The target was an ACT domain-containing protein from bacteria; ACT domains are small regulatory folds, many of which bind amino acids. Everything reported here, structures and outcomes alike, was computed; nothing was measured in an assay.

The target sequence, with residues numbered in order along the chain: MDLLHHAVLTAVGDDRPGLVDEVTRYVTERGGNLEDSRMVNLRGQFAMMMLIAGDEAAMARLQDGLGQLRRASHVHAELRPADAGSAEQAPALPFRLTTWAMDHPGLMQSIAHLLTEKGVNIESVESSLRPAPYTNTPLFEMELVVSLPATTPVADVREALGDLCDELNIDWQLTAL

The starting design, a 65-residue minibinder numbered the same way: SSSSYAEMFEIALAAFSGFGDPSDLKALKGLFVEKIEEDEDLSEEEKKEEIDEIKKILDEFLESN

Computed backbone of the complex, before any changes:
């Protein structure tokens, strides 16, 4: 009976069409099963993490082929074993956080820091930079899918977001999914 | 400003913070550093600035957790 193993594949590179397909195909062709993945894209950069399950042979094929993935897909990539002691995911409620602001340094870090302090997990991030129709300044829009632990009152998160976003002139909306 | 790598790392860090453990985030930093070092469009001073900012971002994030 083959034991089930886990590993995290991390990849960074220039964003381009088909990159996600290439990386995910690399995993599945070698017998890995994608259990979770997160990815971001900003200003032509791409970063991705994937939690992969497979037997010992699949893990060996994934490790052995990593050089080929790097060369063929033009990404910087690492594969790290993740079999040890991950905590079970606690009960959590999904929300969507959308923000609109003029682009400035530290915007996302401020939001991420607040969410981390509240025990809120960020499951995905999408962002876009759009020119405002009547100004020369870009409008930065972010959409986050987040998970609030059942033990974290939504009102506390809303209050903290309200205070932070008022201070930083960020428009925001937090909606249950 | 030329903070595109640091800005992207900041967003990636936020998106990946609950995914695994600190070693995954340190690996992510290492990959960003490799990408910055190979970027022929950046001067050595610009590379140093991006790498220093990424290290600061991760250090501050880990201290908060």
């Amino acid at each position: 009976m083959d034991l089930l193993h886990h590993a995290v594949l991390t990849a960074v590179g220039d964003d381009r069409p088909g990159l996600v397909d290439e990386v995910t195909r690399y995993v599945t062709e070698r017998g890995g099963n994608l259990e979770d993945s997160r990815m971001v894209n900003l200003r032509g950069q791409f970063a991705m993490m994937m939690l992969i399950a497979g037997d010992e042979a699949a893990m060996a094929r994934l490790q052995d082929g990593l050089g080929q993935l790097r060369r063929a897909s033009h990404v910087h990539a690492e594969l790290r074993p993740a079999d040890a002691g991950s905590a079970e995911q606690a009960p959590a409620l999904p929300f969507r956080l959308t923000t609109w602001a003029m682009d400035h340094p530290g915007l996302m870090q401020s939001i991420a820091h607040l969410l981390t302090e509240k025990g809120v997990n960020i499951e995905s991030v999408e962002s876009s930079l759009r020119p405002a129709p009547y100004t020369n300044t870009p409008l930065f829009e972010m959409e986050l899918v987040v998970s609030l632990p059942a033990t974290t009152p939504v009102a506390d998160v809303r209050e903290a977001l309200g205070d932070l976003c008022d201070e930083l002139n960020i428009d925001w909306q937090l909606t249950a999914l | 400003s030329s903070s595109s790598y640091a800005e992207m790392f900041e967003i990636a860090l936020a998106a990946f913070s609950g995914f695994g453990d600190p070693s995954d985030l340190k690996a992510l930093k290492g990959l960003f550093v490799e990408k910055i070092e190979e970027d022929e469009d950046l001067s050595e001073e610009e590379k140093k600035e991006e790498i220093d900012e990424i290290k600061k971002i991760l250090d501050e994030f880990l201290e908060s957790n």

The starting design was modelled with its first two helices, and the loop between them, against the target. On helix 1, Met8 sat over the target's Leu42, Gln45, Phe46 and Ala47, Ile11 touched Leu42 and Met108, and Phe16 lay across Arg38, Met39, Ala47, Met48 and Met49. In the loop, Phe19 covered a patch running from Val8 to Asp36 and Met49, and Asp21 formed a salt bridge with the target's Arg80. On helix 2, Asp24 also paired with Arg80, Leu28, Leu31 and Phe32 lay along the strand holding Thr10 and Val12, and Lys35 formed a salt bridge with Asp14. Glu34 and Glu38 both hydrogen-bonded to His76. This design was the first incumbent, and each variant below was built on the incumbent of its moment.

F16Q likely disfavors complex formation, and by a large margin. In the incumbent, the binder's Phe16, on helix 1, rested on the target's Arg38, Met39, Ala47, Met48 and Met49. With Gln16 the model gave no trustworthy placement, so there were no new contacts to read. The probable reason is that a polar amide replaced a large aromatic ring over a largely nonpolar patch. The incumbent kept Phe16.

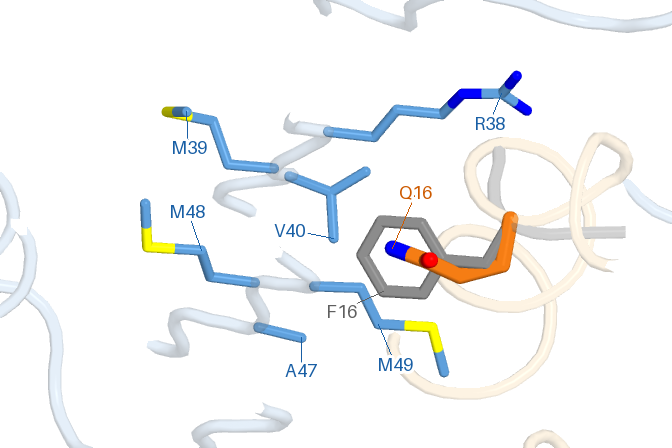
F16Q, with the old side chain in gray, the new one in orange and the target's Arg38, Met39, Val40, Ala47, Met48 and Met49 in blue, the variant laid onto the earlier design's pose. Here and below, any dashes link polar atoms that lie close in one sampled model; some don't hold up in repeat predictions, and the text doesn't count them.

Following I11A, predicted binding to the target was greatly reduced. Ile11, also on helix 1, had touched the target's Leu42 and Met108. The variant again had no reliable predicted pose. Alanine is nonpolar like isoleucine but much smaller, so the loss probably reflects missing reach rather than a change of polarity. Ile11 stayed.

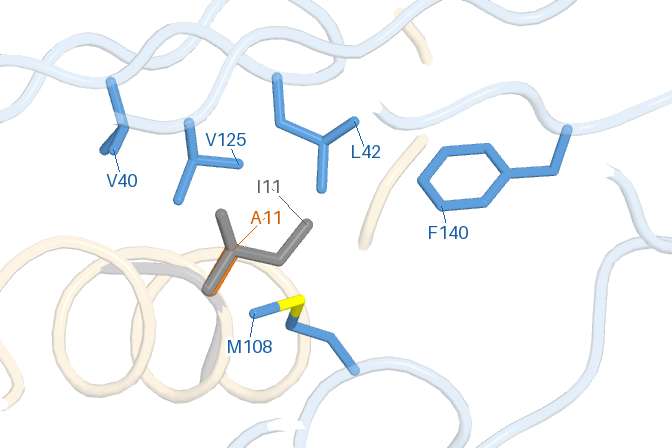
I11A, laid onto the earlier design's pose, with the target's Leu42 and Met108 nearby, along with Val40, Val125 and Phe140.

The next variant joined three replacements, L13A/G18S/K35R, and it appears to impair predicted binding to the target severely. Leu13, on helix 1, had no steady contact with the target, and Gly18, in the loop, only grazed Arg38 and Asn121. Lys35, on helix 2, did far more: it lay against Gly13, Asp14 and His76, formed a salt bridge with Asp14 and hydrogen-bonded to Gln45. No dependable pose came back for the variant. Arginine keeps the positive charge of lysine, so charge alone does not explain the fall, and the three replacements cannot be told apart. The incumbent was unchanged.

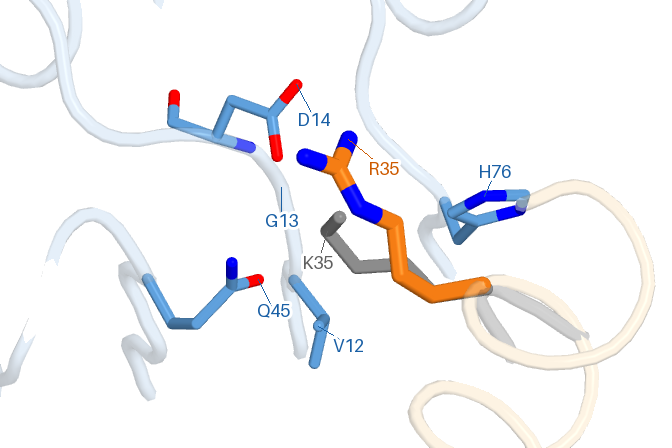
K35R, one of the three replacements, laid onto the earlier design's pose beside the target's Val12, Gly13, Asp14, Gln45 and His76.

The K35Q variant — a predicted drop, and a large one; it was modelled to bind the target much worse. This replacement tested Lys35 alone, with its salt bridge to the target's Asp14, its hydrogen bond to Gln45 and its packing on Gly13 and His76. The model could not place the variant with confidence. Glutamine is neutral and cannot form a salt bridge with Asp14, which is the likeliest reason for the loss. Lys35 was retained.

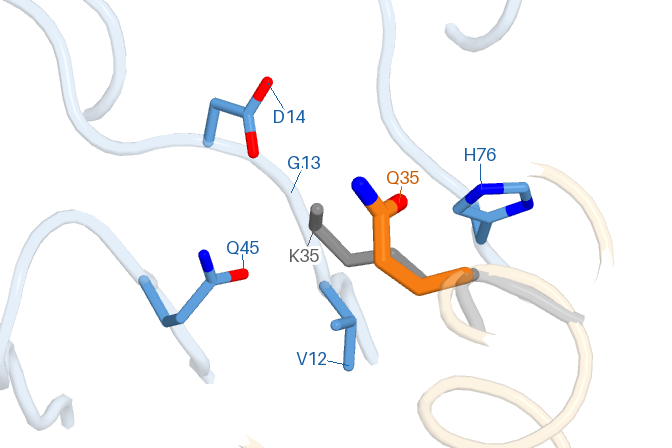
K35Q, laid onto the earlier design's pose, with the target's Val12, Gly13, Asp14, Gln45 and His76 drawn.

S4L/M8L likely favors complex formation, with a large predicted gain. Ser4, near the start of helix 1, had made no steady contact with the target; Leu4 lay against Leu42, Arg43 and Gln45. Leu8 held on to Leu42 and Gln45, gave up the Phe46 and Ala47 contacts of Met8, and picked up Val40. Elsewhere Lys35 gained contact with Val12, while Phe19 lost Val8 and Leu28 lost Met49. The added nonpolar surface at position 4 may have helped, but the pair was not separated, so neither replacement can claim the gain. Both were carried forward in a new incumbent.

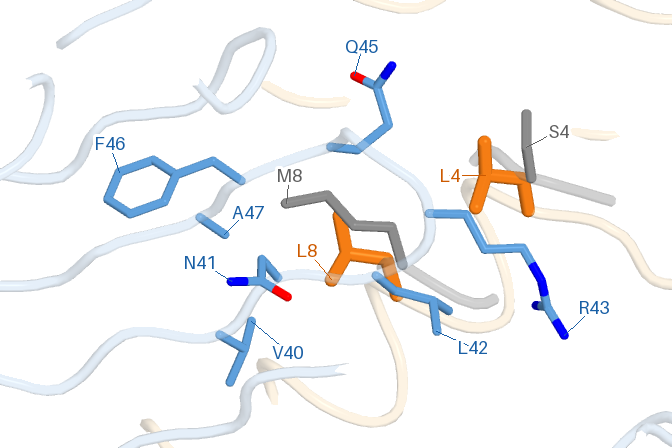
S4L and M8L with the target's Val40, Asn41, Leu42, Arg43, Gln45, Phe46 and Ala47.

Following E10S, predicted binding to the target was essentially unaltered. Glu10, on helix 1, hydrogen-bonded to the target's Gln109 and packed against it, and Ser10 did both as well. Serine is shorter and uncharged, so the negative charge at this position probably matters little. With nothing gained, the incumbent kept Glu10.

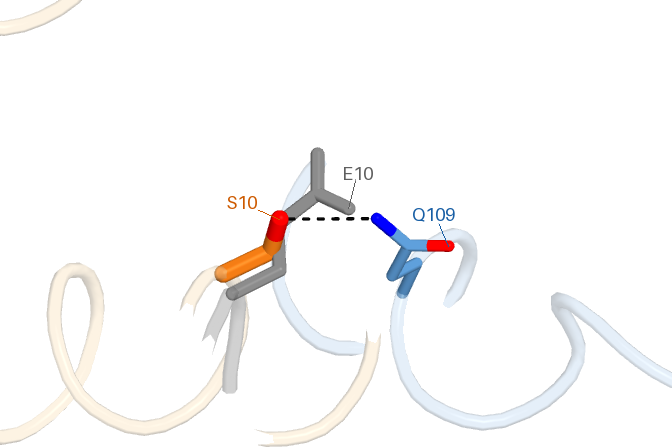
E10S beside the target's Gln109.

F19I appears to improve predicted binding to the target, a plain gain. Phe19 sat in the loop between the first two helices, against the target's Asp36, Ser37, Arg38, Met49 and Leu51, and Ile19 touched the same residues. The contacts therefore do not explain the improvement; they show only that a smaller, nonaromatic side chain could cover the same patch. Ile19 joined the incumbent.

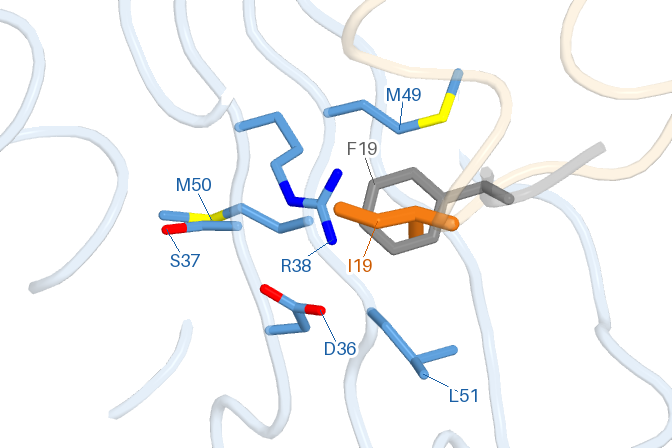
F19I with the target's Asp36, Ser37, Arg38, Met49, Met50 and Leu51.

The L8H/A12Q/A15V variant — a predicted drop; it was modelled to bind the target far worse. All three positions lie on helix 1. Leu8 had covered the target's Val40, Asn41, Leu42 and Gln45, and Ala12 only brushed Val40 and Ala47. Ala15 packed on Ile122, and its backbone hydrogen-bonded to Arg38. None of the new side chains could be placed reliably. Putting the more polar histidine where leucine had met Val40 and Leu42 may have hurt, but the three replacements came together and the blame cannot be divided. All were set aside.

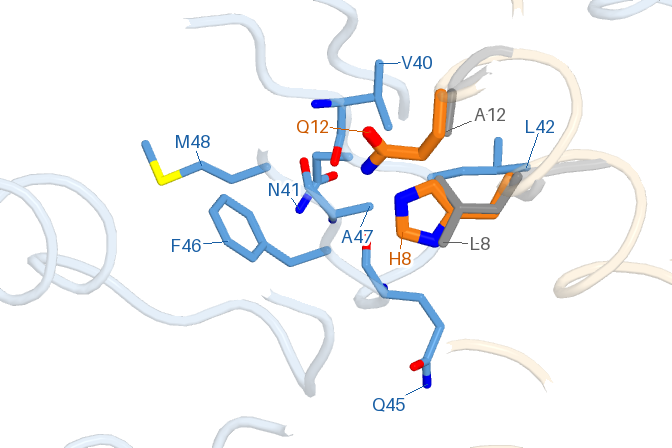
L8H and A12Q, laid onto the earlier design's pose, with the target's Val40, Asn41, Leu42, Gln45, Phe46, Ala47 and Met48.

I11Q/G18P/S23D likely favors complex formation, with a plain predicted gain. Ile11 had by then been touching the target's Val40, Met108 and Val125; Gln11 kept the first two, lost Val125 and hydrogen-bonded to Ser127. Pro18, like Gly18, barely met Arg38. Ser23, at the start of helix 2, had only grazed Arg80, whereas Asp23 formed a salt bridge with it. There were small costs: Ala15 lost Ile122, Ile19 lost Ser37 and Leu51, and the binder's Glu7 came near the like-charged Asp103. The new polar and charged pairings offer a reasonable explanation, though no one replacement can be credited. All three entered the incumbent.

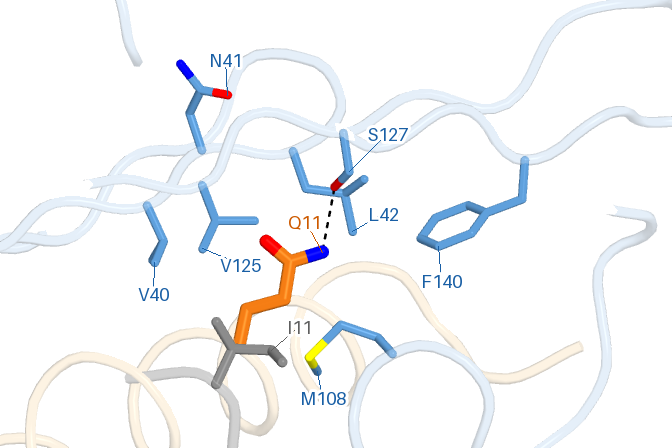
I11Q with the target's Val40, Asn41, Leu42, Met108, Val125, Ser127 and Phe140.

Following E7R/L8I, predicted binding to the target was reduced. Glu7, on helix 1, had formed a salt bridge with the target's Arg43 while lying near the like charge of Asp103. Arg7 reversed the arrangement, pairing with Asp103 and packing on Phe140, but the bridge to Arg43 was gone. Ile8 kept every contact of Leu8 and added Phe46, and Gln11 regained Val125. One salt bridge had replaced another and packing had, if anything, grown, so the contacts do not account for the loss. Glu7 and Leu8 remained.

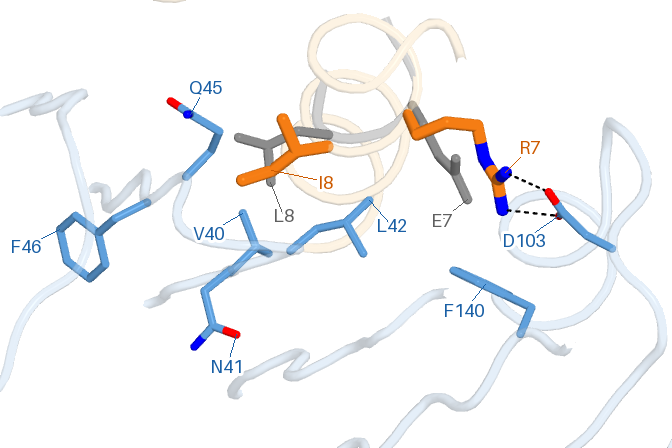
E7R and L8I with the target's Val40, Asn41, Leu42, Gln45, Phe46, Asp103 and Phe140.

A12W/L28F appears to impair predicted binding to the target severely. Ala12, on helix 1, had barely touched Val40, while Trp12 packed on Ala47 and Met49. On helix 2, Phe28 lay against Thr10, just as Leu28 had. More contact at position 12 thus came with a much worse prediction; tryptophan is far larger than alanine, and crowding is a possible cause. The two replacements were not tested apart, and the incumbent kept Ala12 and Leu28.

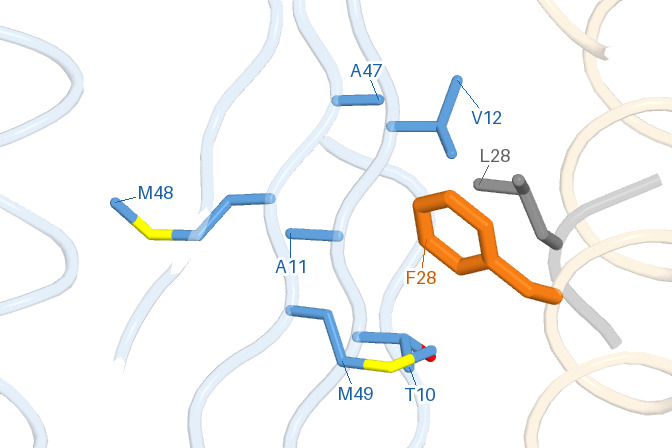
L28F with the target's Thr10, Ala11, Val12, Ala47, Met48 and Met49.

The Y5N/Q11M/E34N variant — a predicted drop; it was modelled to bind the target worse. Tyr5, at the start of helix 1, had packed on Gln45, which Asn5 scarcely reached. Met11 kept Val40 and Met108 and added Ala112 and Val125, but lost the hydrogen bond to Ser127. On helix 2, Glu34 had packed on and hydrogen-bonded to His76 despite sitting near the like-charged Glu78; Asn34 hardly met His76. The lost polar contacts may have outweighed the extra packing of Met11, though the shares are unknown. None of the three was adopted.

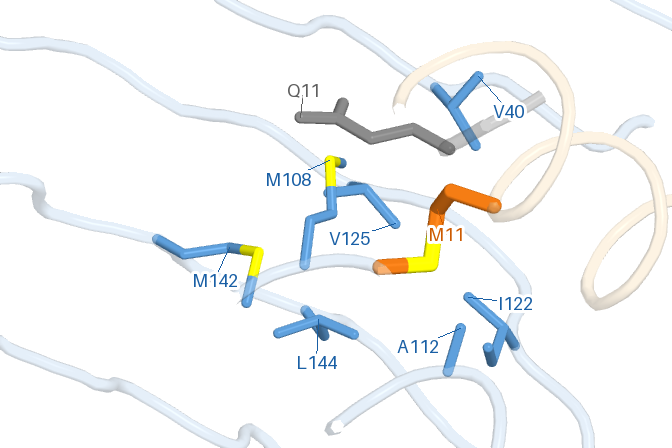
Q11M with the target's Val40, Met108, Ala112, Ile122, Val125, Met142 and Leu144.

F32V likely disfavors complex formation, a plain predicted loss. Phe32, on helix 2, had packed on the target's Val12 and Ala47, and Val32 kept only Val12. Both side chains are nonpolar, so the smaller size of valine, which left Ala47 uncovered, is the probable reason. Leu8 also lost its touch on Asn41. Phe32 stayed in the incumbent.

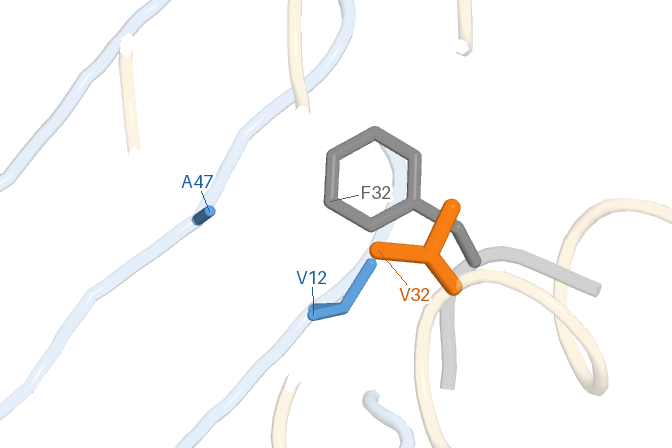
F32V with the target's Val12 and Ala47.

Following E7F/D24Y/E34S, predicted binding to the target was greatly reduced. Phe7 gave up the salt bridge to Arg43 and packed on Leu42, Asp103, Leu129 and Phe140. Asp24, on helix 2, had packed on Val8 and formed a salt bridge with Arg80; Tyr24 packed on Val8, Arg80 and Ala82, and its side chain hydrogen-bonded to the backbone of Pro81. Asp21 and Asp23 lost their own salt bridges to Arg80. Ser34 still packed on His76 but no longer hydrogen-bonded to it. The loss of charge pairing around Arg80 is a likely contributor, although the three replacements cannot be separated. The incumbent stood.

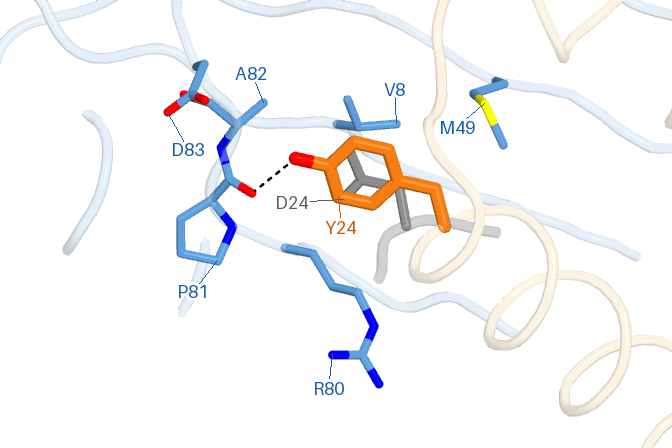
D24Y with the target's Val8, Met49, Arg80, Pro81, Ala82 and Asp83.

D23P appears to impair predicted binding to the target severely. Asp23 had formed a salt bridge with Arg80; Pro23 only packed on it. Proline carries no charge to pair with arginine, which probably explains part of the loss. It may not explain all of it, since earlier incumbents had an uncharged serine here. Asp23 was kept.

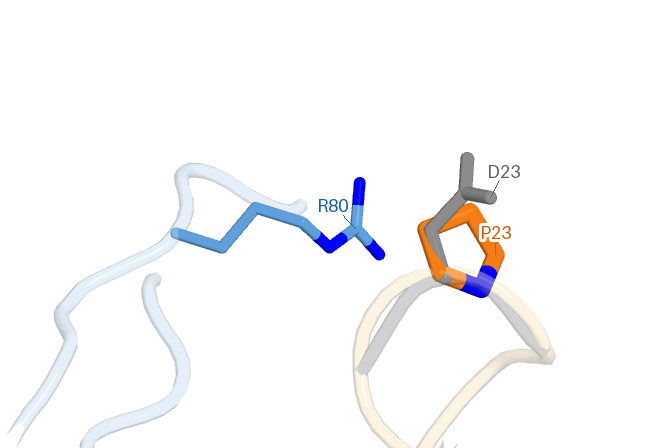
D23P beside the target's Arg80, with the old binder laid onto the new pose.

The F16D variant — a predicted drop, and a large one; it was modelled to bind the target far worse. Phe16 had covered Arg38, Met39, Val40, Ala47, Met48 and Met49, and Asp16 could not be placed with confidence. A small, charged side chain is a poor match for the methionines and other nonpolar residues there, even with Arg38 close by. Phe16 remained.

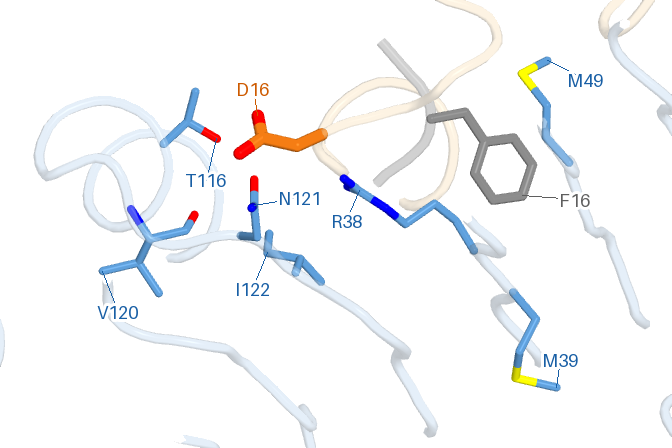
F16D, laid onto the earlier design's pose, with the target's Arg38, Met39, Met49, Thr116, Val120, Asn121 and Ile122.

The best design overall was therefore the incumbent that carried S4L, M8L, F19I, I11Q, G18P and S23D, predicted to be far better than the start: SSSLYAELFEQALAAFSPIGDPDDLKALKGLFVEKIEEDEDLSEEEKKEEIDEIKKILDEFLESN

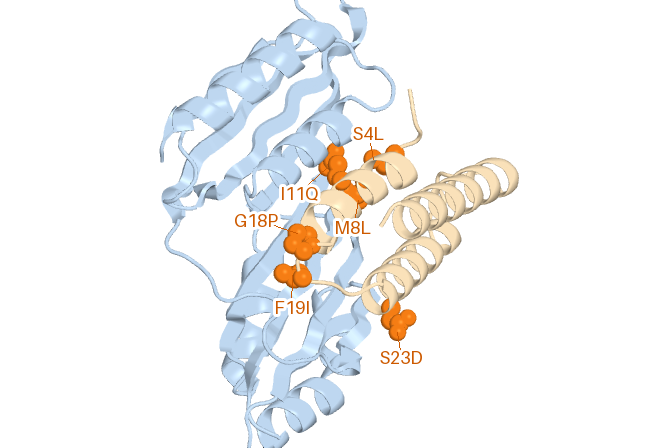
The whole final complex, with the target in pale blue, the binder in pale orange and the side chains that differ from the start as orange spheres.

The predictions favor a binder that keeps a large aromatic at position 16 over Arg38, Met39 and the Met48–Met49 strand; glutamine and aspartate both failed there. They also favor phenylalanine at position 32, against Val12 and Ala47, over the smaller valine. Position 35 wants lysine facing Asp14 and Gln45: neutral glutamine failed on its own, and arginine failed in company, so a positive charge may be needed without being enough.

At position 11, reach seems to matter. Alanine fell badly, while glutamine, which can hydrogen-bond to Ser127, came in with a favorable set. Leucines at positions 4 and 8 suit the surface around Leu42 and Gln45, though they were never tested apart. In the loop, isoleucine at position 19 is preferred to phenylalanine, for reasons the contacts do not show.

Around Arg80, acidic side chains at positions 21, 23 and 24 look well matched, and proline at 23 is best avoided. Glutamate at position 34, near His76, and at position 7, near Arg43, is the safer choice, but both were replaced only alongside other residues. The same doubt covers position 12, where both larger side chains tried came with large losses, so a small residue is the cautious option. Position 10 appears free to vary, at least between glutamate and serine.